Client: The target is a SIR2 family NAD-dependent protein deacetylase from Eubacteriales: MLDIGRDISDSDFILIGLGEEWESCEMTEELQAAYEKLRKQIENRDYFVVTTVMDGWIHKMGFDNKRIVAPCGNWNYMQCKAACCPDIWMKGEGIGEVCPKCGAPLVENTVESKPYVETGYLSQWQIYMSWLQKSLNRKLLLLELGVGFRTPTVIRWPFEKTAYLNLKSRLYRVHEKLFQIPDNLEDRGISVPVNSVEWTLSV

The starting nanobody, numbered sequentially like the target, is: QVQLVESGGGLVQVGGSLRLSCVVSGSSLFFSSMGWYRQAPGKRREMVADIFFLDITDYAGSVKGRFTISRDNAKKTSYLQMNNVKPEDTGVYYCRLLSYGEYWGQGTQVTVSS

In silico complex, binder last:
Amino acid sequence: MLDIGRDISDSDFILIGLGEEWESCEMTEELQAAYEKLRKQIENRDYFVVTTVMDGWIHKMGFDNKRIVAPCGNWNYMQCKAACCPDIWMKGEGIGEVCPKCGAPLVENTVESKPYVETGYLSQWQIYMSWLQKSLNRKLLLLELGVGFRTPTVIRWPFEKTAYLNLKSRLYRVHEKLFQIPDNLEDRGISVPVNSVEWTLSV
Amino acid sequence: QVQLVESGGGLVQVGGSLRLSCVVSGSSLFFSSMGWYRQAPGKRREMVADIFFLDITDYAGSVKGRFTISRDNAKKTSYLQMNNVKPEDTGVYYCRLLSYGEYWGQGTQVTVSS
Repeated sequence: MLDIGRDISDSDFILIGLGEEWESCEMTEELQAAYEKLRKQIENRDYFVVTTVMDGWIHKMGFDNKRIVAPCGNWNYMQCKAACCPDIWMKGEGIGEVCPKCGAPLVENTVESKPYVETGYLSQWQIYMSWLQKSLNRKLLLLELGVGFRTPTVIRWPFEKTAYLNLKSRLYRVHEKLFQIPDNLEDRGISVPVNSVEWTLSV
Repeated sequence: QVQLVESGGGLVQVGGSLRLSCVVSGSSLFFSSMGWYRQAPGKRREMVADIFFLDITDYAGSVKGRFTISRDNAKKTSYLQMNNVKPEDTGVYYCRLLSYGEYWGQGTQVTVSS
């Protein structure tokens, strides 16, 4: 039986991919406990989190926000519907219903808004790339938690490529249904066919 | 709206060189992958070169060592440098972007003459 606790302690770097199984309109006791469990497991490690989840909860759960990137956006922020400017605004900070620059409606700052204003994540993406570069010939643990195919260019495919190229890495793919890993990782790829929130609480 | 515009195609002599460019608008390239594909008349579109996350590259066996894919994320541009071209390299070359979706350019013709 593989022991995630041992793999965490043996690694130099930990990269978390947080996916759709964690996305929720409301914070539940179960989800909050799962975030707290995950944070306690990694808070004393050199970690980074990449997420396709758009609810923004992870930023409120005690993780180091400098170690999180969310390229798909955040429901708590607004953008101009026409993307006339690079500005984004947090909901409830006195901003009205229209863009103060061009008068178009304000919409949520997520990839579902087309065009999408990407300024909210770009600096964290650069920090993530620098962090990942340092890990490439080191013991890297890659942990996908509930990552599907909604935006596979953000987590799913990059994690497979990173694991393939870093022979000192190990990839856990935790998902109730989409747990399969390519054969080219051999014994370094671990499929966990369990809902990742439930799995996190159980380990 | 995501658009990909290829350029740099044309006539080139066997053994010569040609550089294709693909300019992307309406999307960033930060987490995306890009590729070049080609199609000869009567054949299926085939992969020529891909550039992935962290600028990791992959090439079709028939072009390895002769073609080089690269990109400039600040200019939102992908490049295919074609060296030592052969008659079998003739075809329409398409740029592909994988980001929030899959996007294709209109294609640019490359013709290798003897």

Consultant: Every structure and effect here comes from computational prediction of the interface, not from measurement.

Client: The first step edits binder Leu54, which rests against the target's Leu132, to Val. Does that tighten or loosen the modelled complex?

Consultant: It loosens it, and no reliable pose emerges. Valine may be too short to reach that hydrophobic helix surface.

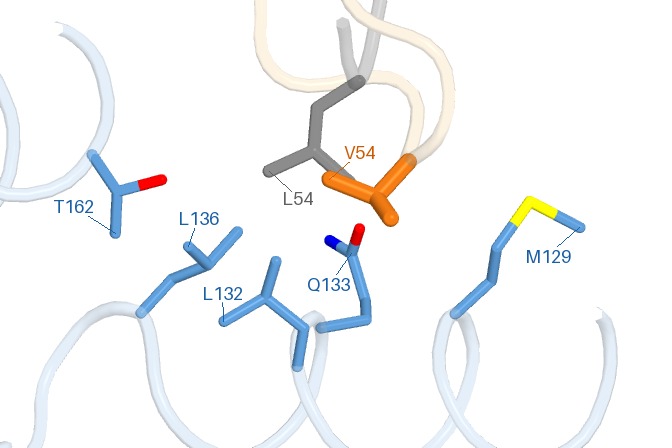
Leu54 to Val near target Leu132, with the old side chain gray, the new orange and target residues blue. The close-ups each come from a single predicted structure, whose polar contacts are dashed; a bond that most other predictions lack is treated as absent in the text.

Client: Take Leu54 to Tyr, Ile56 to Asn and Tyr100 to Arg. In CDR2, Leu54 and Ile56 touch target Leu132 and Leu165 respectively; in CDR3, Tyr100 meets target Val111 and Tyr116 and hydrogen-bonds to Glu118 and Pro71's backbone. Is this likely to hurt?

Consultant: Yes, badly, in the prediction. No dependable pose forms; lost hydrophobic packing is plausible, but no single edit can be blamed.

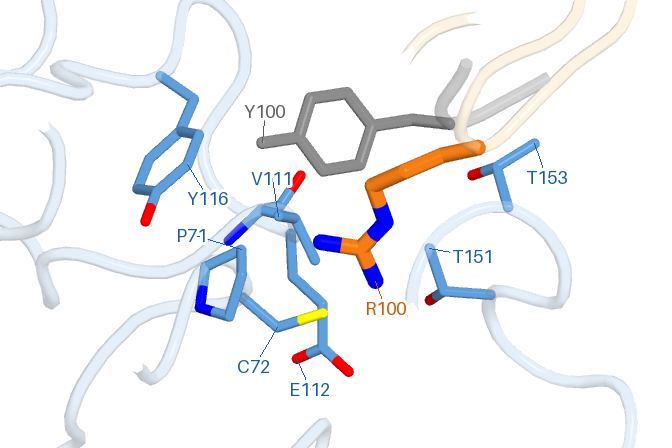
Tyr100 to Arg, overlaid on the earlier pose near target Pro71 and Tyr116.

Client: Would Ser32 to Phe with Tyr100 to Val bind better or worse than the running best? Ser32, in CDR1, has no steady partner, and Tyr100 has those same contacts.

Consultant: Better, as modelled, so both carry forward. The pose shifts: Phe32 meets target Pro158 and Lys161, Val100 makes a backbone hydrogen bond to target Thr153, and binder Asp58 forms a salt bridge with Lys161. Added packing may help, though the edits aren't separated.

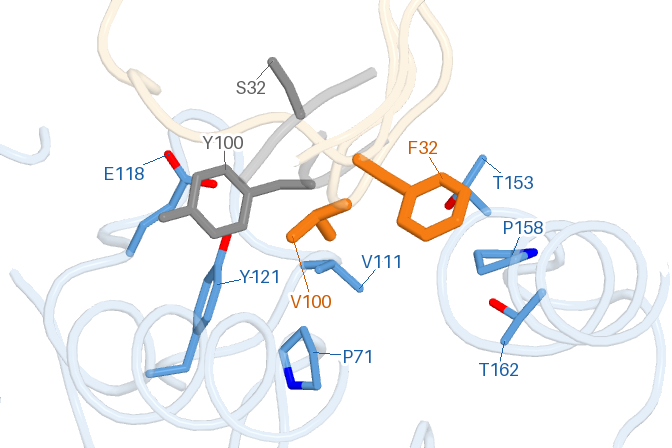
Tyr100 to Val and Ser32 to Phe near target Thr153 and Pro158.

Client: Binder Glu102 lies against target Trp157. Give me a call on Glu102 to Leu: keep, cut or indifferent?

Consultant: Indifferent; predicted binding is flat, so Glu102 stays. Leucine touches the same tryptophan, suggesting that extra hydrophobicity adds little here.

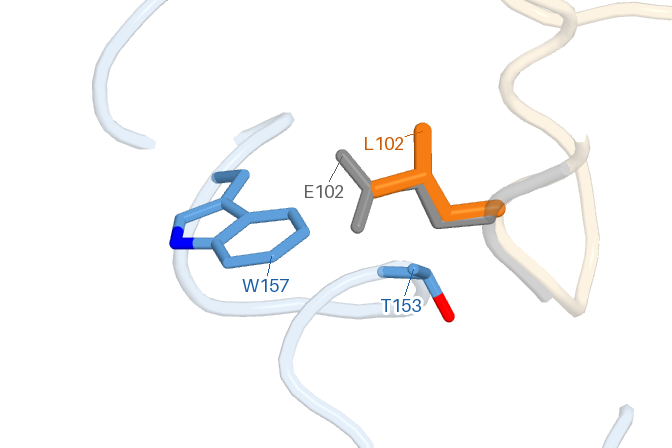
Glu102 to Leu beside target Thr153 and Trp157.

Client: Do Phe32 to Ala, Asp55 to Gly and Val100 to Tyr tighten or loosen things? Phe32 touches target Pro158 and Lys161, Asp55 nothing consistently, and Val100 bonds to target Thr153.

Consultant: They loosen the computed complex. Tyr100 hydrogen-bonds to target Glu118 and Tyr121, but Ala32 and Gly55 have no lasting contacts. Losing the Phe32 ring may outweigh the new bonds.

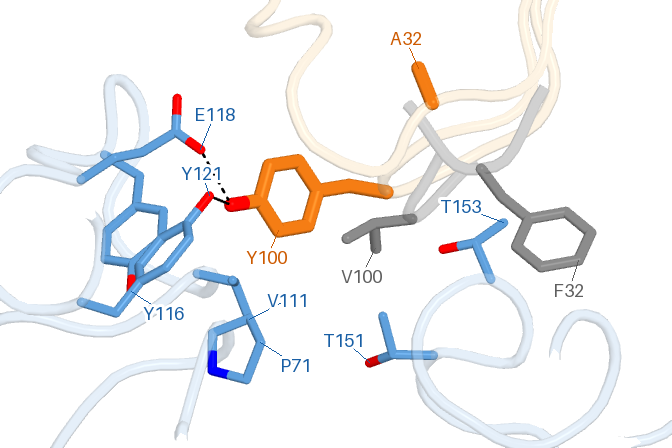
Val100 to Tyr and Phe32 to Ala near target Glu118 and Tyr121.

Client: Are Phe32 to Ser, Phe52 to Asn and Val100 to Tyr likely to hurt? Phe52 leans on target Lys161; the others sit as before.

Consultant: Yes, the expected loss is large, with no trustworthy pose. This is the starting sequence apart from Asn52, which suggests that Phe52 matters, perhaps by covering the lysine's hydrocarbon stem.

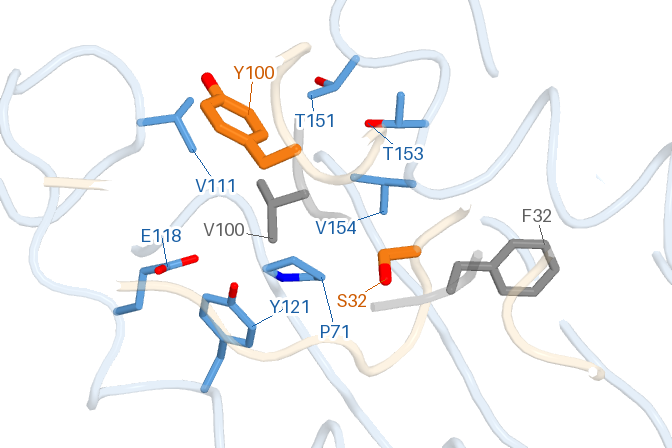
Val100 to Tyr and Phe32 to Ser near target Tyr121 and Thr153.

Client: Binder Ser99 only grazes target Thr153. Would Ser99 to Lys bind better or worse?

Consultant: Better, by prediction, and it joins the running best. Lys99 forms a salt bridge with target Glu118 and a backbone hydrogen bond to Thr153. Its reach and positive charge probably suit that acidic loop residue.

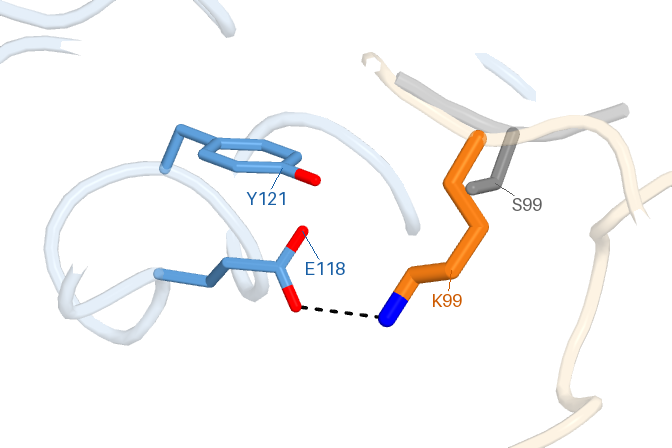
Ser99 to Lys beside target Glu118 and Tyr121.

Client: What's your call on Phe30 to Thr, Phe31 to Gln and Phe32 to Val? Phe30 now lacks a steady contact, Phe31 touches target Gln126 and Met129 with a backbone bond to Trp125, and Phe32 meets target Leu122 and Trp125.

Consultant: Keep all three; modelled binding improves. Gln31 retains the Trp125 bond and Met129 contact, while Thr30 and Val32 hold nothing steadily. Binder Phe53 gains target Trp125 and Pro158, so a slimmer CDR1 may let CDR2 settle in.

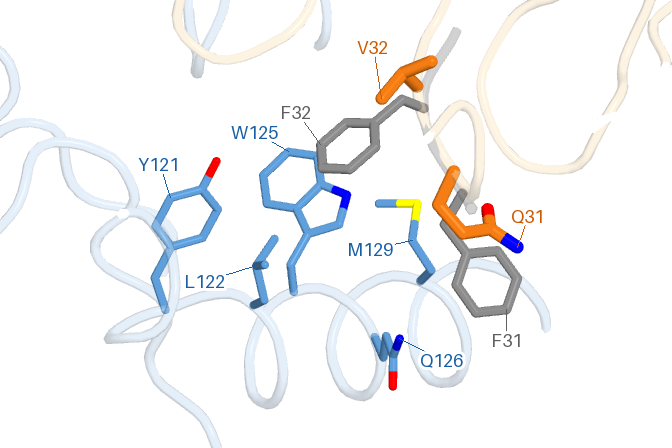
Phe31 to Gln and Phe32 to Val near target Trp125 and Met129.

Client: Do Gln31 to Phe, Val32 to Phe and Val100 to Phe tighten or loosen it? The first two sit as just described; Val100 touches target Pro71, Val111, Tyr121 and Val154 and bonds to Thr153.

Consultant: They tighten the modelled complex and carry forward. In a shifted pose, Phe100 keeps valine's packing partners and adds target Tyr116, Phe32 covers target Thr153, Trp157 and Pro158, and Phe31 merely brushes target Trp125. Binder Ser28 and Thr30 gain hydrogen bonds to target Glu118 and Tyr121 respectively. The rings at 32 and 100 plausibly fill their hydrophobic sites better.

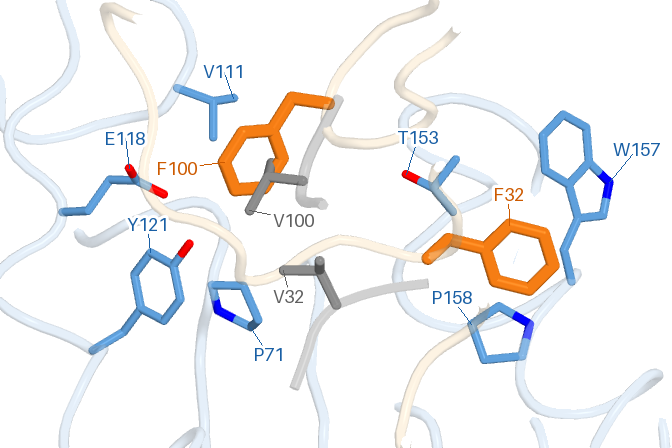
Val100 to Phe and Val32 to Phe near target Tyr121 and Trp157.

Client: Are Phe53 to Asp and Phe100 to Thr likely to hurt? Phe53 lies against target Leu132, Pro158 and Lys161, and Phe100 fills the pocket around target Pro71.

Consultant: Yes, predicted binding falls sharply. The pose moves, leaving Asp53 on target Met129, while Thr100 bonds to target Thr153 but misses Tyr116 and Val154. Small polar groups probably cannot replace the rings' packing.

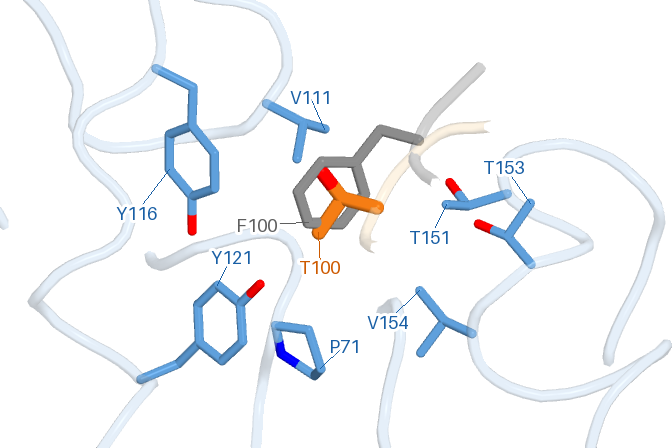
Phe100 to Thr among target Pro71, Val111 and Tyr121.

Client: Would Thr30 to Phe, Phe32 to Asp and Phe100 to Leu bind better or worse? Thr30 touches target Tyr121 and Trp125, Phe32 the target's Trp157 patch, and Phe100 its pocket.

Consultant: Far worse, as computed. Phe30 meets target Gln126 instead, Asp32 only skims target Trp125, and Leu100 lacks target Val111 and Val154. A charge at 32 likely suits the hydrophobic patch poorly, though all three edits may contribute.

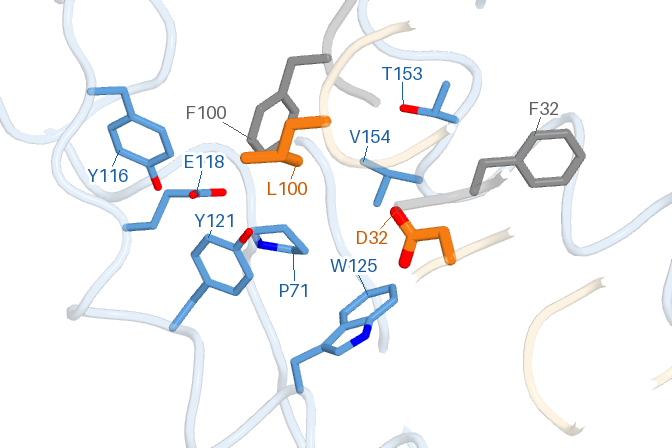
Phe100 to Leu and Phe32 to Asp near target Tyr121 and Trp125.

Client: From those same contacts, how do you call Thr30 to Arg, Phe32 to Ala and Phe100 to Tyr?

Consultant: Cut; expected binding worsens greatly. Arg30 forms a salt bridge with target Glu118, and Tyr100 hydrogen-bonds to target Glu118, Tyr121 and Pro71's backbone, but Ala32 has no stable partner. Polar bonds must compete with water and may not repay the lost packing.

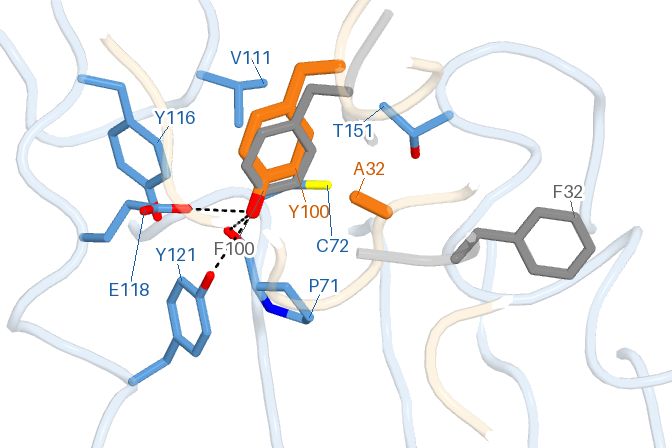
Phe100 to Tyr and Phe32 to Ala near target Pro71 and Glu118.

Client: Do Thr30 to Tyr, Phe32 to Leu and Leu54 to Phe tighten or loosen it? Thr30 and Phe32 sit as before; Leu54 touches target Met129, Leu132, Gln133 and Leu136.

Consultant: They loosen the predicted complex severely. Leu32 and Phe54 keep their predecessors' partners, Tyr30 trades the hydrogen bond with target Tyr121 for one with Gln126, and binder Phe53 loses target Leu132. These contacts don't readily explain so large a drop.

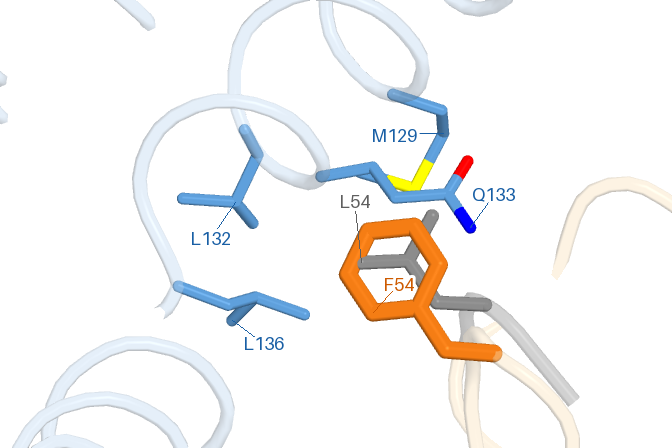
Leu54 to Phe against target Met129, Leu132, Gln133 and Leu136.

Client: Binder Phe52 rests on target Lys161, and Phe100 in its pocket. Are Phe52 to Arg and Phe100 to Asp likely to hurt?

Consultant: Yes, heavily, according to the model, which finds no convincing pose. Arginine may repel the lysine, and burying aspartate among hydrophobic residues is probably costly.

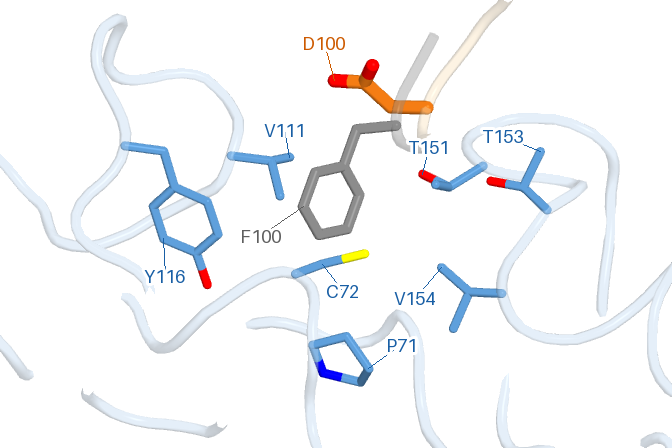
Phe100 to Asp, overlaid on the earlier pose near target Val111 and Val154.

Client: Would Phe32 to Leu with Phe100 to Leu bind better or worse? The rings occupy the target's Trp157 patch and Pro71 pocket.

Consultant: Much worse, in the prediction. Leu32 hardly reaches target Trp125, and Leu100 bonds to target Thr153 but loses Val111 and Val154. Hydrophobicity alone seems insufficient; ring size or shape probably matters at one or both sites.

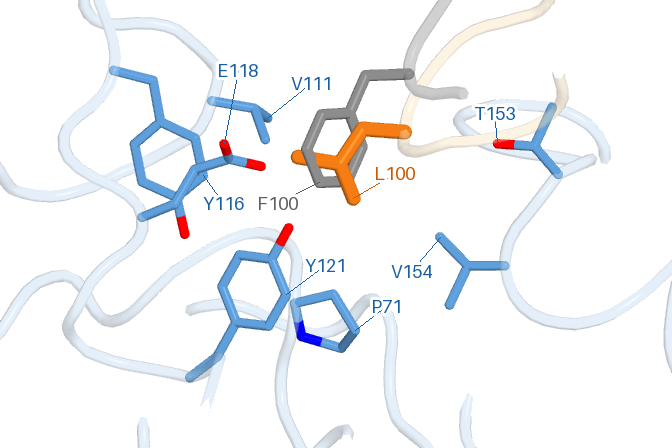
Phe100 to Leu among target Pro71, Tyr116 and Tyr121.

Client: Give me a call on Ser27 to Asn, Phe32 to Trp and Ile56 to Gln. The old residues respectively graze target Glu118, cover the Trp157 patch and touch Leu165.

Consultant: Cut; computed binding drops steeply. Asn27 hydrogen-bonds to target Glu118 while binder Ser28 loses its bonds there, and Gln56 still touches Leu165. Trp32 meets target Trp125, Thr153 and Val154, leaving Trp157 and Pro158. It may be too bulky, but its effect isn't isolated.

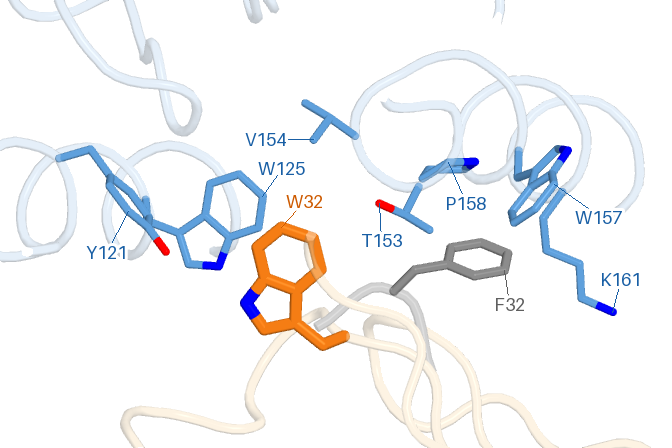
Phe32 to Trp near target Trp125, Thr153 and Trp157.

Client: Which design is best overall?

Consultant: The one from step nine, predicted to bind far better than the start. It carries Phe30 to Thr, Ser32 to Phe, Ser99 to Lys and Tyr100 to Phe: QVQLVESGGGLVQVGGSLRLSCVVSGSSLTFFSMGWYRQAPGKRREMVADIFFLDITDYAGSVKGRFTISRDNAKKTSYLQMNNVKPEDTGVYYCRLLKFGEYWGQGTQVTVSS

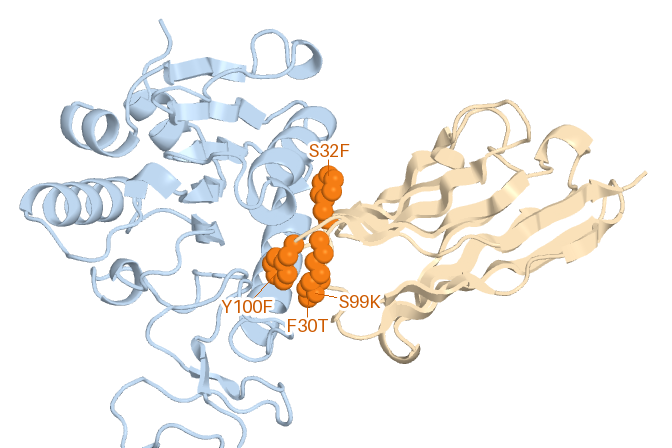
The final complex, target pale blue and binder pale orange, with side chains that differ from the start as orange spheres.

Client: What does this target want from a binder?

Consultant: The predictions favor phenylalanine at binder position 100, in the target pocket of Pro71, Val111, Tyr116, Tyr121 and Val154, and at 32, over target Trp157 and Pro158. Hydrophobic binder residues Phe52, Phe53, Leu54, Ile56 and Leu98 cover the target's helices. Polar contacts complete the fit: binder Lys99 and Ser28 engage target Glu118, and the small Thr30 bonds to target Tyr121.

They disfavor shortening binder Leu54, and variants that put polar or charged residues at 52, 53 or 100, enlarge Thr30, or replace Phe32 in the best design. Most of those edits come in groups, so the clearest single preferences are lysine over serine at 99 and leucine over valine at 54.